Scientist: The target is the FeS cluster biogenesis domain-containing protein from Bacillaceae: MLSITDAAKTELQKRLNKSETKKFIRLQLRFSCWVKLKLTLDESIHPNDEEIIIDGLHFIIDKTQLHYFNNNQIDYVPDQTGFMEFVAEAV

The starting nanobody, numbered sequentially along its chain, is: QLQLVESGGGLVQAGGSLRLSCTASGSTFAMGWFRQGPGKEREFVAVIVVIDSVTYYVDSVKGRFTISRDNAKNTLYLQMNSLKSEDTAVYYCAATPAGSISNKLYWGKGTRVTVSS

Co-folded model of the target and the binder:
Amino acid sequence: MLSITDAAKTELQKRLNKSETKKFIRLQLRFSCWVKLKLTLDESIHPNDEEIIIDGLHFIIDKTQLHYFNNNQIDYVPDQTGFMEFVAEAV
Amino acid sequence: QLQLVESGGGLVQAGGSLRLSCTASGSTFAMGWFRQGPGKEREFVAVIVVIDSVTYYVDSVKGRFTISRDNAKNTLYLQMNSLKSEDTAVYYCAATPAGSISNKLYWGKGTRVTVSS
């Protein structure tokens, strides 16, 4: 089960309201200089995506990555420098 | 506090092989290796995600280095083959704790690898 906090919901709603075309929230693990959560807005669902609706928000996750987000909660919190970021934490 | 203890560093001739080990004190989401060469910034080498063993490597070590893990021993390995002088560095084990896909890394103290020509 995937969930979100009120802080994450508020920020995501704000970003979606600013966009005319992007209606989906893509979650993925990105591999570059380590492994990190990448949260982006997207306008389309790809054939290999799974859609999950939480509090009216439409999340999409590539099916090969669904298992990373099982029993996770998305939050919007400051990092060590105070910069706000999205994180995923097991609940 | 997650604790990481590396071992296996040493002096090796170019073209040789060495295996590094790292034991973690607790459960991890991801484990990996960074290295810092003389006069250089610390750089990413390789990472493995614990639950599915997905791996990722920096281009300069692909085909030469292999990251792996023994789940029973909670131990991470880096098999380094075809070593070059530019692989000379202090190698650091890094990990993120289980329960979070976060950017907070815990670090070992490092193990020195010297590749001689």

Colleague: All structures and binding outcomes here are computed, not measured.

Scientist: What happens in the first step, with Y56R and G99P in the binder?

Colleague: Predicted affinity holds about level. R56 keeps the tyrosine's contacts with target F31 and S32 and adds a hydrogen bond to the S32 backbone. P99 meets target L29, and its backbone bonds to target A88 where glycine's bonded to A90. Binder I101 loses target L29 and F69, so gains and losses may cancel. The starting design remains the running best.

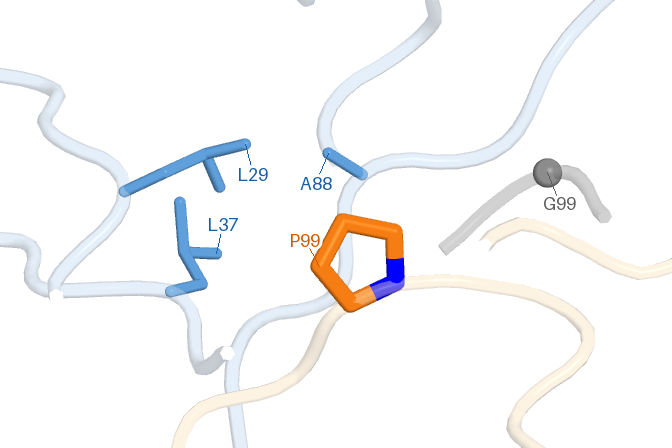
G99P near target L29, L37 and A88, with the old binder laid onto the new pose, the old residue gray, the new orange and the target's blue. Here and below, any dashes link polar atoms that lie close in one sampled model; some don't hold up in repeat predictions, and the text doesn't count them.

Scientist: What about V47T with L105Y?

Colleague: Predicted affinity falls sharply. Both positions touch target W34 before and after, but binder A30 shifts from W34 to target V35, and binder V49 and V54 lose hydrophobic contacts. A polar threonine or a bulkier tyrosine may disturb the nonpolar surroundings of the tryptophan, though the two effects can't be separated.

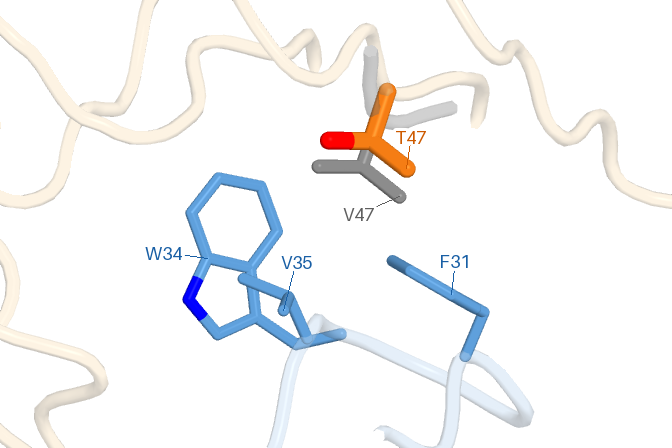
V47T beside target F31, W34 and V35.

Scientist: And V47Y alone?

Colleague: It comes out far behind in the prediction. Valine touches only target W34, while tyrosine also reaches F31, C33 and V35 and hydrogen-bonds to the V35 backbone. However, binder F44, V49 and V54 lose target W34, V35 and F31, respectively. In this design, the ring seems to make its contacts at its neighbors' expense.

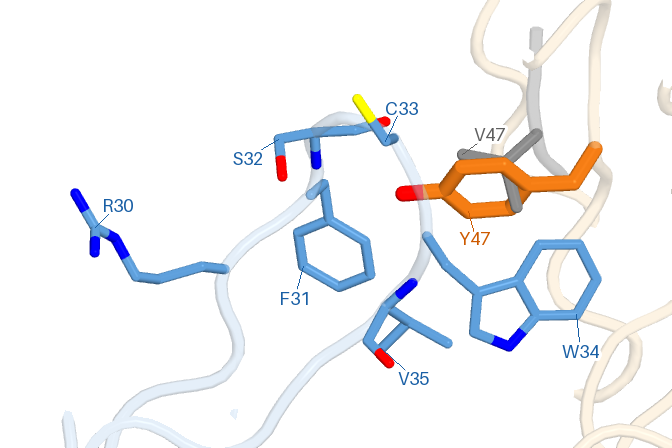
V47Y with the target stretch from R30 to V35.

Scientist: How does G32L with Y56M fare?

Colleague: The pair is expected to reduce affinity greatly. M56 keeps target F31 but gives up S32, and binder L32 hardly reaches target W34, much like the glycine. Binder A30 and F34 lose that tryptophan, and F44 loses target C33. The leucine may crowd this region, although this step doesn't isolate it.

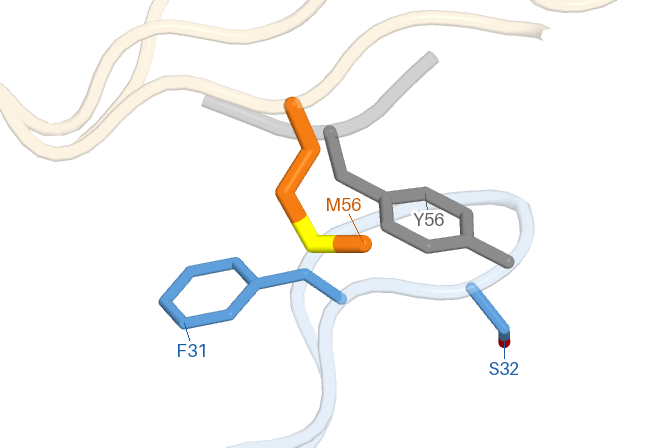
Y56M next to target F31 and S32.

Scientist: What does Y56F do?

Colleague: Predicted binding is essentially unchanged. Phenylalanine lies against target F31 and S32 just as tyrosine does, which suggests the hydroxyl contributes little. The running best keeps Y56.

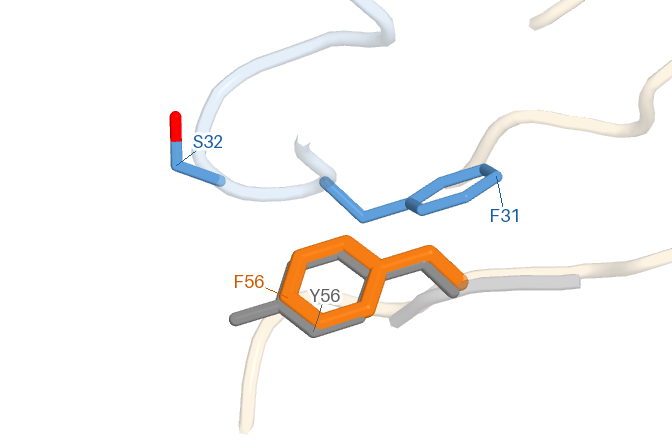
Y56F next to target F31 and S32.

Scientist: And D52F?

Colleague: That makes a much poorer predicted binder. D52 rests against H67 and Y68 on a target helix and hydrogen-bonds to both. Phenylalanine's side chain cannot make those bonds, a plausible reason for the loss. Its placement is too uncertain to say what it touches instead.

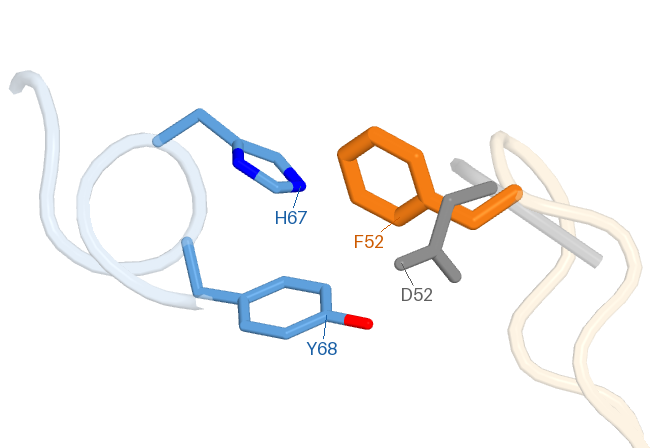
D52F with target H67 and Y68.

Scientist: What comes of F29L together with I101L?

Colleague: They are predicted to diminish binding substantially. Binder F29 touches target V35, whereas its replacement finds no consistent partner. L101 keeps target L29 and the backbone bond to A88, but loses L37 and F69. Both edits thin the hydrophobic packing, so either could be responsible.

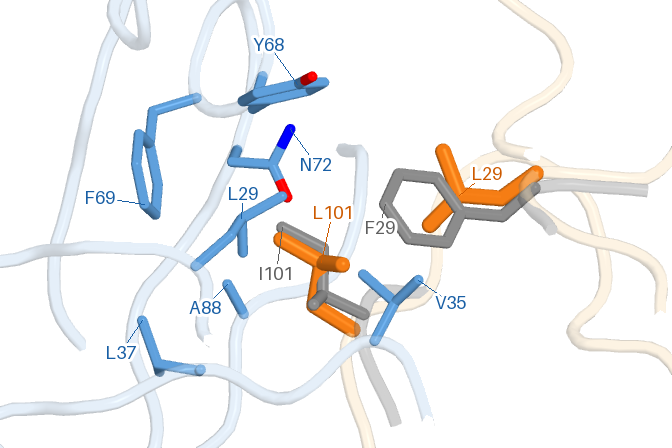
F29L and I101L among target L29, V35, L37, F69 and A88.

Scientist: What about G99Y with S100M?

Colleague: Predicted affinity rises, and this becomes the running best. Y99 keeps glycine's backbone hydrogen bond to target A90. Where serine only grazes target A88 and E89, M100 lies against V87 and E89, so its long, flexible side chain may cover this strand better. Binder S102 and K104 also gain target V87 and Q80, respectively. Meanwhile, binder F29 trades target V35 for Y68, and I101 lets go of target L29 and L37. This step alone can't divide the credit between the edits.

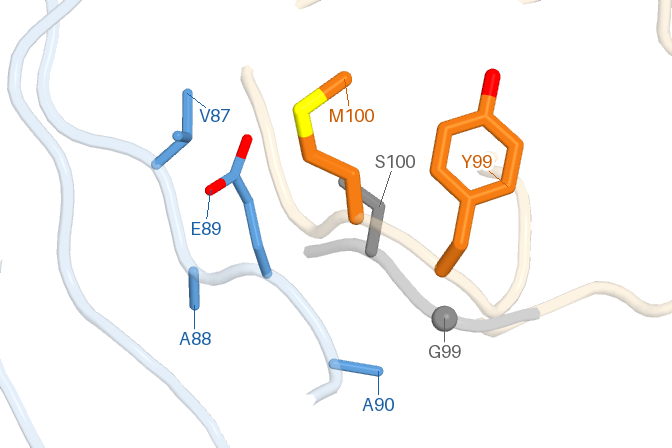
G99Y and S100M along target V87, A88, E89 and A90.

Scientist: With those carried forward, what do G32L and I101L do?

Colleague: The design comes out far behind in the prediction. L101 holds target A88 as isoleucine does, backbone bond included. Binder position 32 goes from skimming target W34 to skimming V35, while binder F44 and V47 both lose W34 and V54 loses target F31. Packing around the tryptophan suffers in both designs with G32L, hinting that there is little room for leucine.

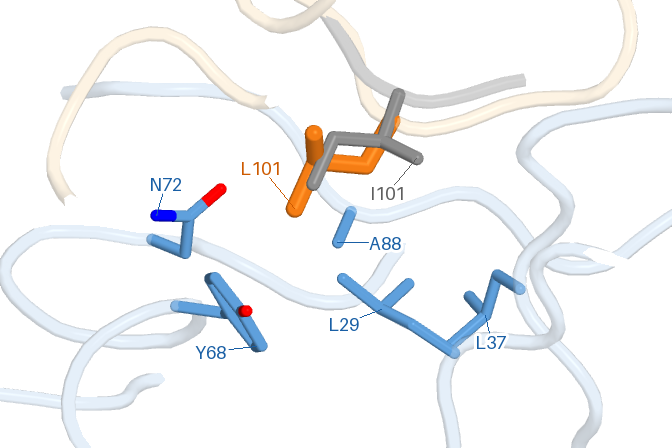
I101L near target L29, L37 and A88.

Scientist: And Y56E with I101W?

Colleague: These are expected to reduce affinity. W101 retains the backbone bond to target A88, adds packing with L29, L37 and F69, and hydrogen-bonds to N72. E56 loses target S32 and puts a charge beside the F31 ring. That charge, or the bulk of W101, might outweigh the new contacts, but neither edit is isolated.

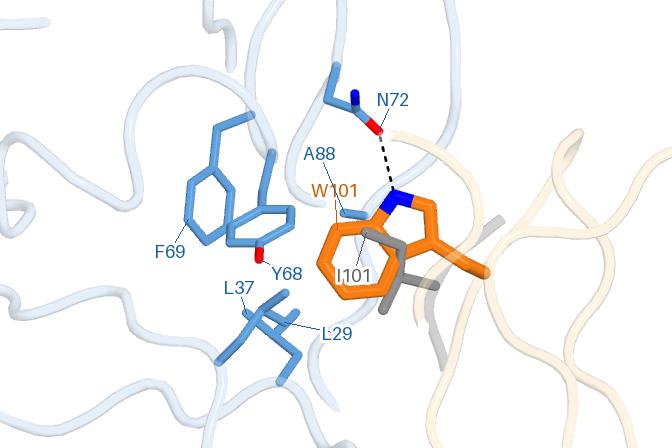
I101W among target L29, L37, F69, N72 and A88.

Scientist: How about V54T and Y99G?

Colleague: The result is a poorer predicted binder. T54 stays on target F31 and adds a hydrogen bond to Y68, and G99 preserves the backbone bond to target A90. Elsewhere, binder M100 loses target V87, and the contacts of F29 and I101 shift. Glycine may loosen the loop that positions M100, though the more polar threonine could also carry a cost.

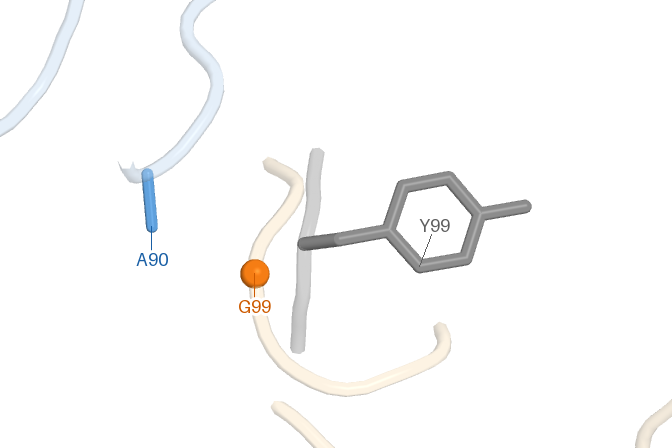
Y99G beside target A90.

Scientist: What does M100S do by itself?

Colleague: Predicted affinity falls. Methionine's packing against target V87 and E89 gives way to glancing contact with A88 and E89, and binder K104 loses target Q80. Since Y99 is still present, this isolates a contribution from M100, probably through its reach across the strand.

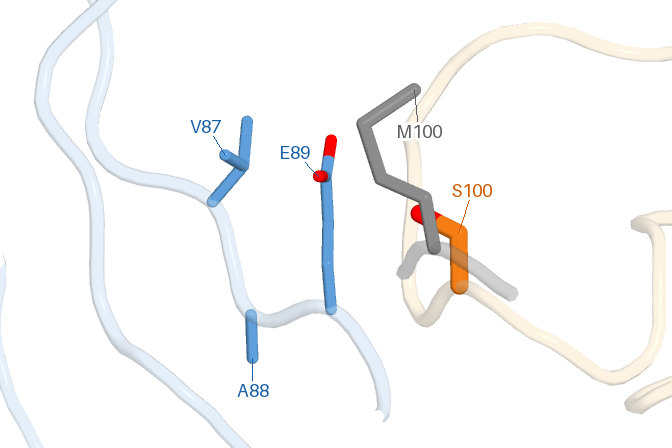
M100S along target V87, A88 and E89.

Scientist: And I101L by itself?

Colleague: It is predicted to diminish binding. Leucine keeps the backbone bond to target A88 and even adds L29 and L37, so the contacts don't explain the result. Perhaps isoleucine, which branches closer to the backbone, better suits an extended strand pairing. The drop is smaller than when G32L comes with it, suggesting that G32L has a cost of its own.

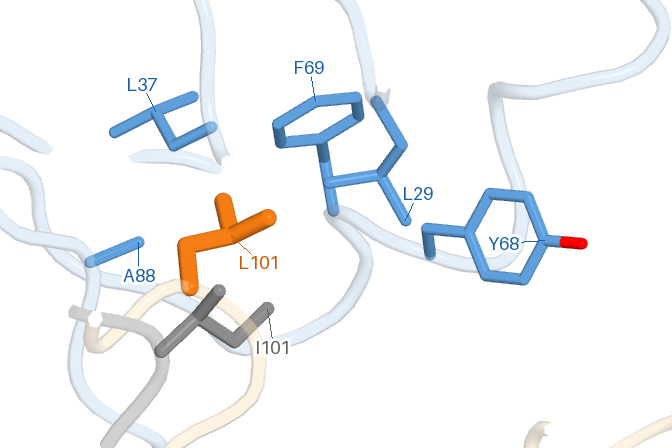
I101L with target L29, L37, F69 and A88.

Scientist: What does V47Y do in the present running best?

Colleague: Here it is predicted to boost binding, and it is carried forward. Y47 keeps valine's contact with target W34, adds F31 and hydrogen-bonds to the S32 backbone. Binder F29 regains target V35, I101 regains target L29, and N103 adds a backbone hydrogen bond to target E85, although a few contacts go, including binder F44 with W34. In the starting design, the same edit bonds to target V35 and fares far worse. Y99 and M100 are the only sequence differences, so they may favor a pose that accommodates the ring.

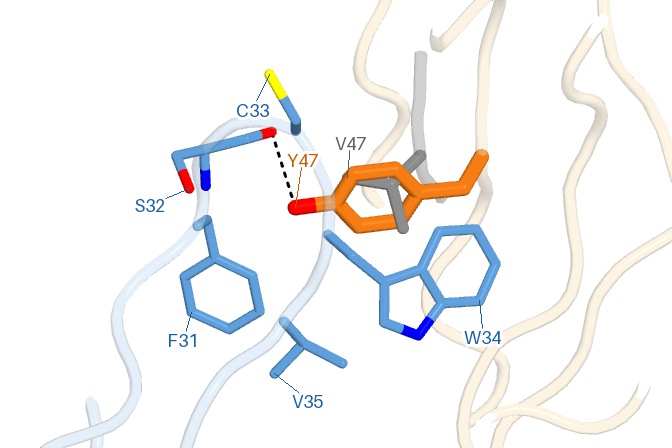
V47Y beside target F31, S32 and W34.

Scientist: What follows from Y47V with A98P?

Colleague: Predicted affinity falls steeply. V47 keeps target W34 but gives up F31 and the S32 bond. Proline, like alanine, scarcely meets target A90, yet nearby binder M100 and S102 both lose target V87. Removing the tyrosine probably explains part of the drop, and the rigid proline may add to it by reshaping the loop.

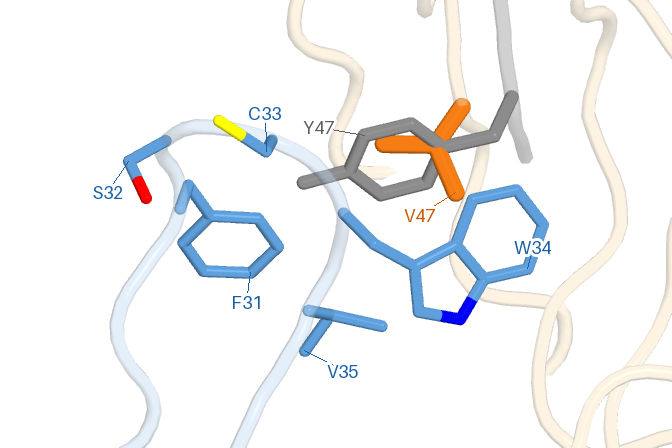
Y47V with the target stretch from F31 to V35.

Scientist: And Y47V with Y99G?

Colleague: This is also a much poorer predicted binder. Position 47 again retains only target W34. G99 still bonds to the backbone of target A90, but binder M100 comes away from target V87 and E89. M100 loses packing in both steps containing Y99G, which suggests that Y99 supports its neighbor, though neither step tests that edit alone.

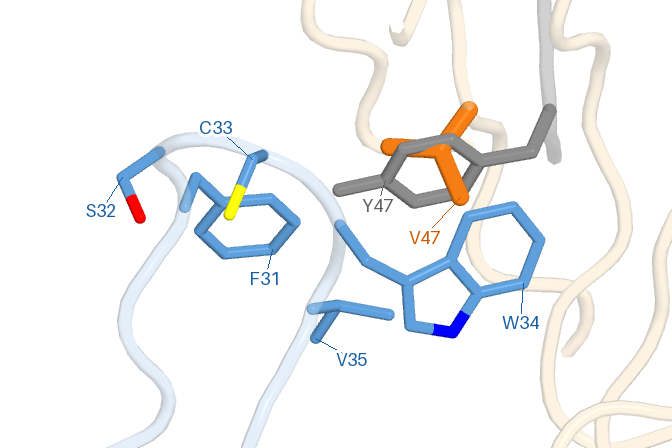
Y47V near target F31, S32 and W34.

Scientist: Which design is best overall?

Colleague: The one carrying V47Y, G99Y and S100M, which comes out far ahead of the start in the prediction and has a confidently modelled interface: QLQLVESGGGLVQAGGSLRLSCTASGSTFAMGWFRQGPGKEREFVAYIVVIDSVTYYVDSVKGRFTISRDNAKNTLYLQMNSLKSEDTAVYYCAATPAYMISNKLYWGKGTRVTVSS

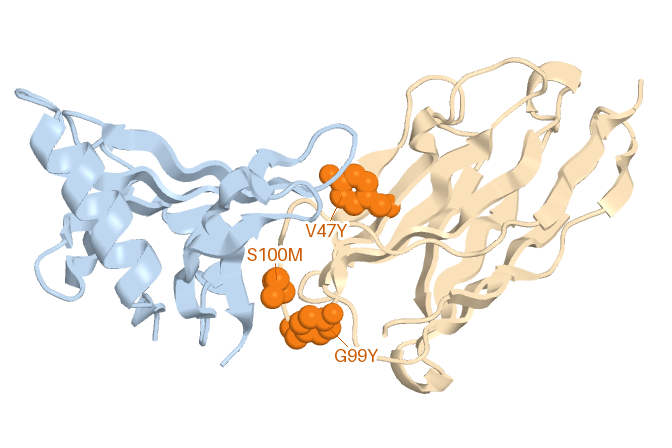
The whole final complex, with the target pale blue, the binder pale orange and the side chains from V47Y, G99Y and S100M as orange spheres.

Scientist: So what does this target want from a binder?

Colleague: The predictions favor engaging three patches. Around target F31 and W34, they favor a mostly hydrophobic cradle, with binder A30, F34, A94 and L105 on the tryptophan, and V49 and an aromatic ring at 56, tyrosine or phenylalanine, on F31. Tyrosine at binder 47 spans both and bonds to the target S32 backbone, but its benefit appears only with Y99 and M100 in place.

Along the target strand from E85 to A90, they favor backbone hydrogen bonds from binder 99 and 101, with tyrosine retained at 99, a long nonpolar methionine at 100 and isoleucine over leucine at 101. At target H67 and Y68, they favor a hydrogen-bonding partner such as binder D52, with binder F29 bridging target Y68, L29 and V35.

They disfavor phenylalanine at binder 52, serine at 100 and probably leucine at 32, as well as the pairs V47T with L105Y and Y56E with I101W. Extra contacts at an edited position don't guarantee higher predicted affinity, so check what its neighbors lose, especially around target W34.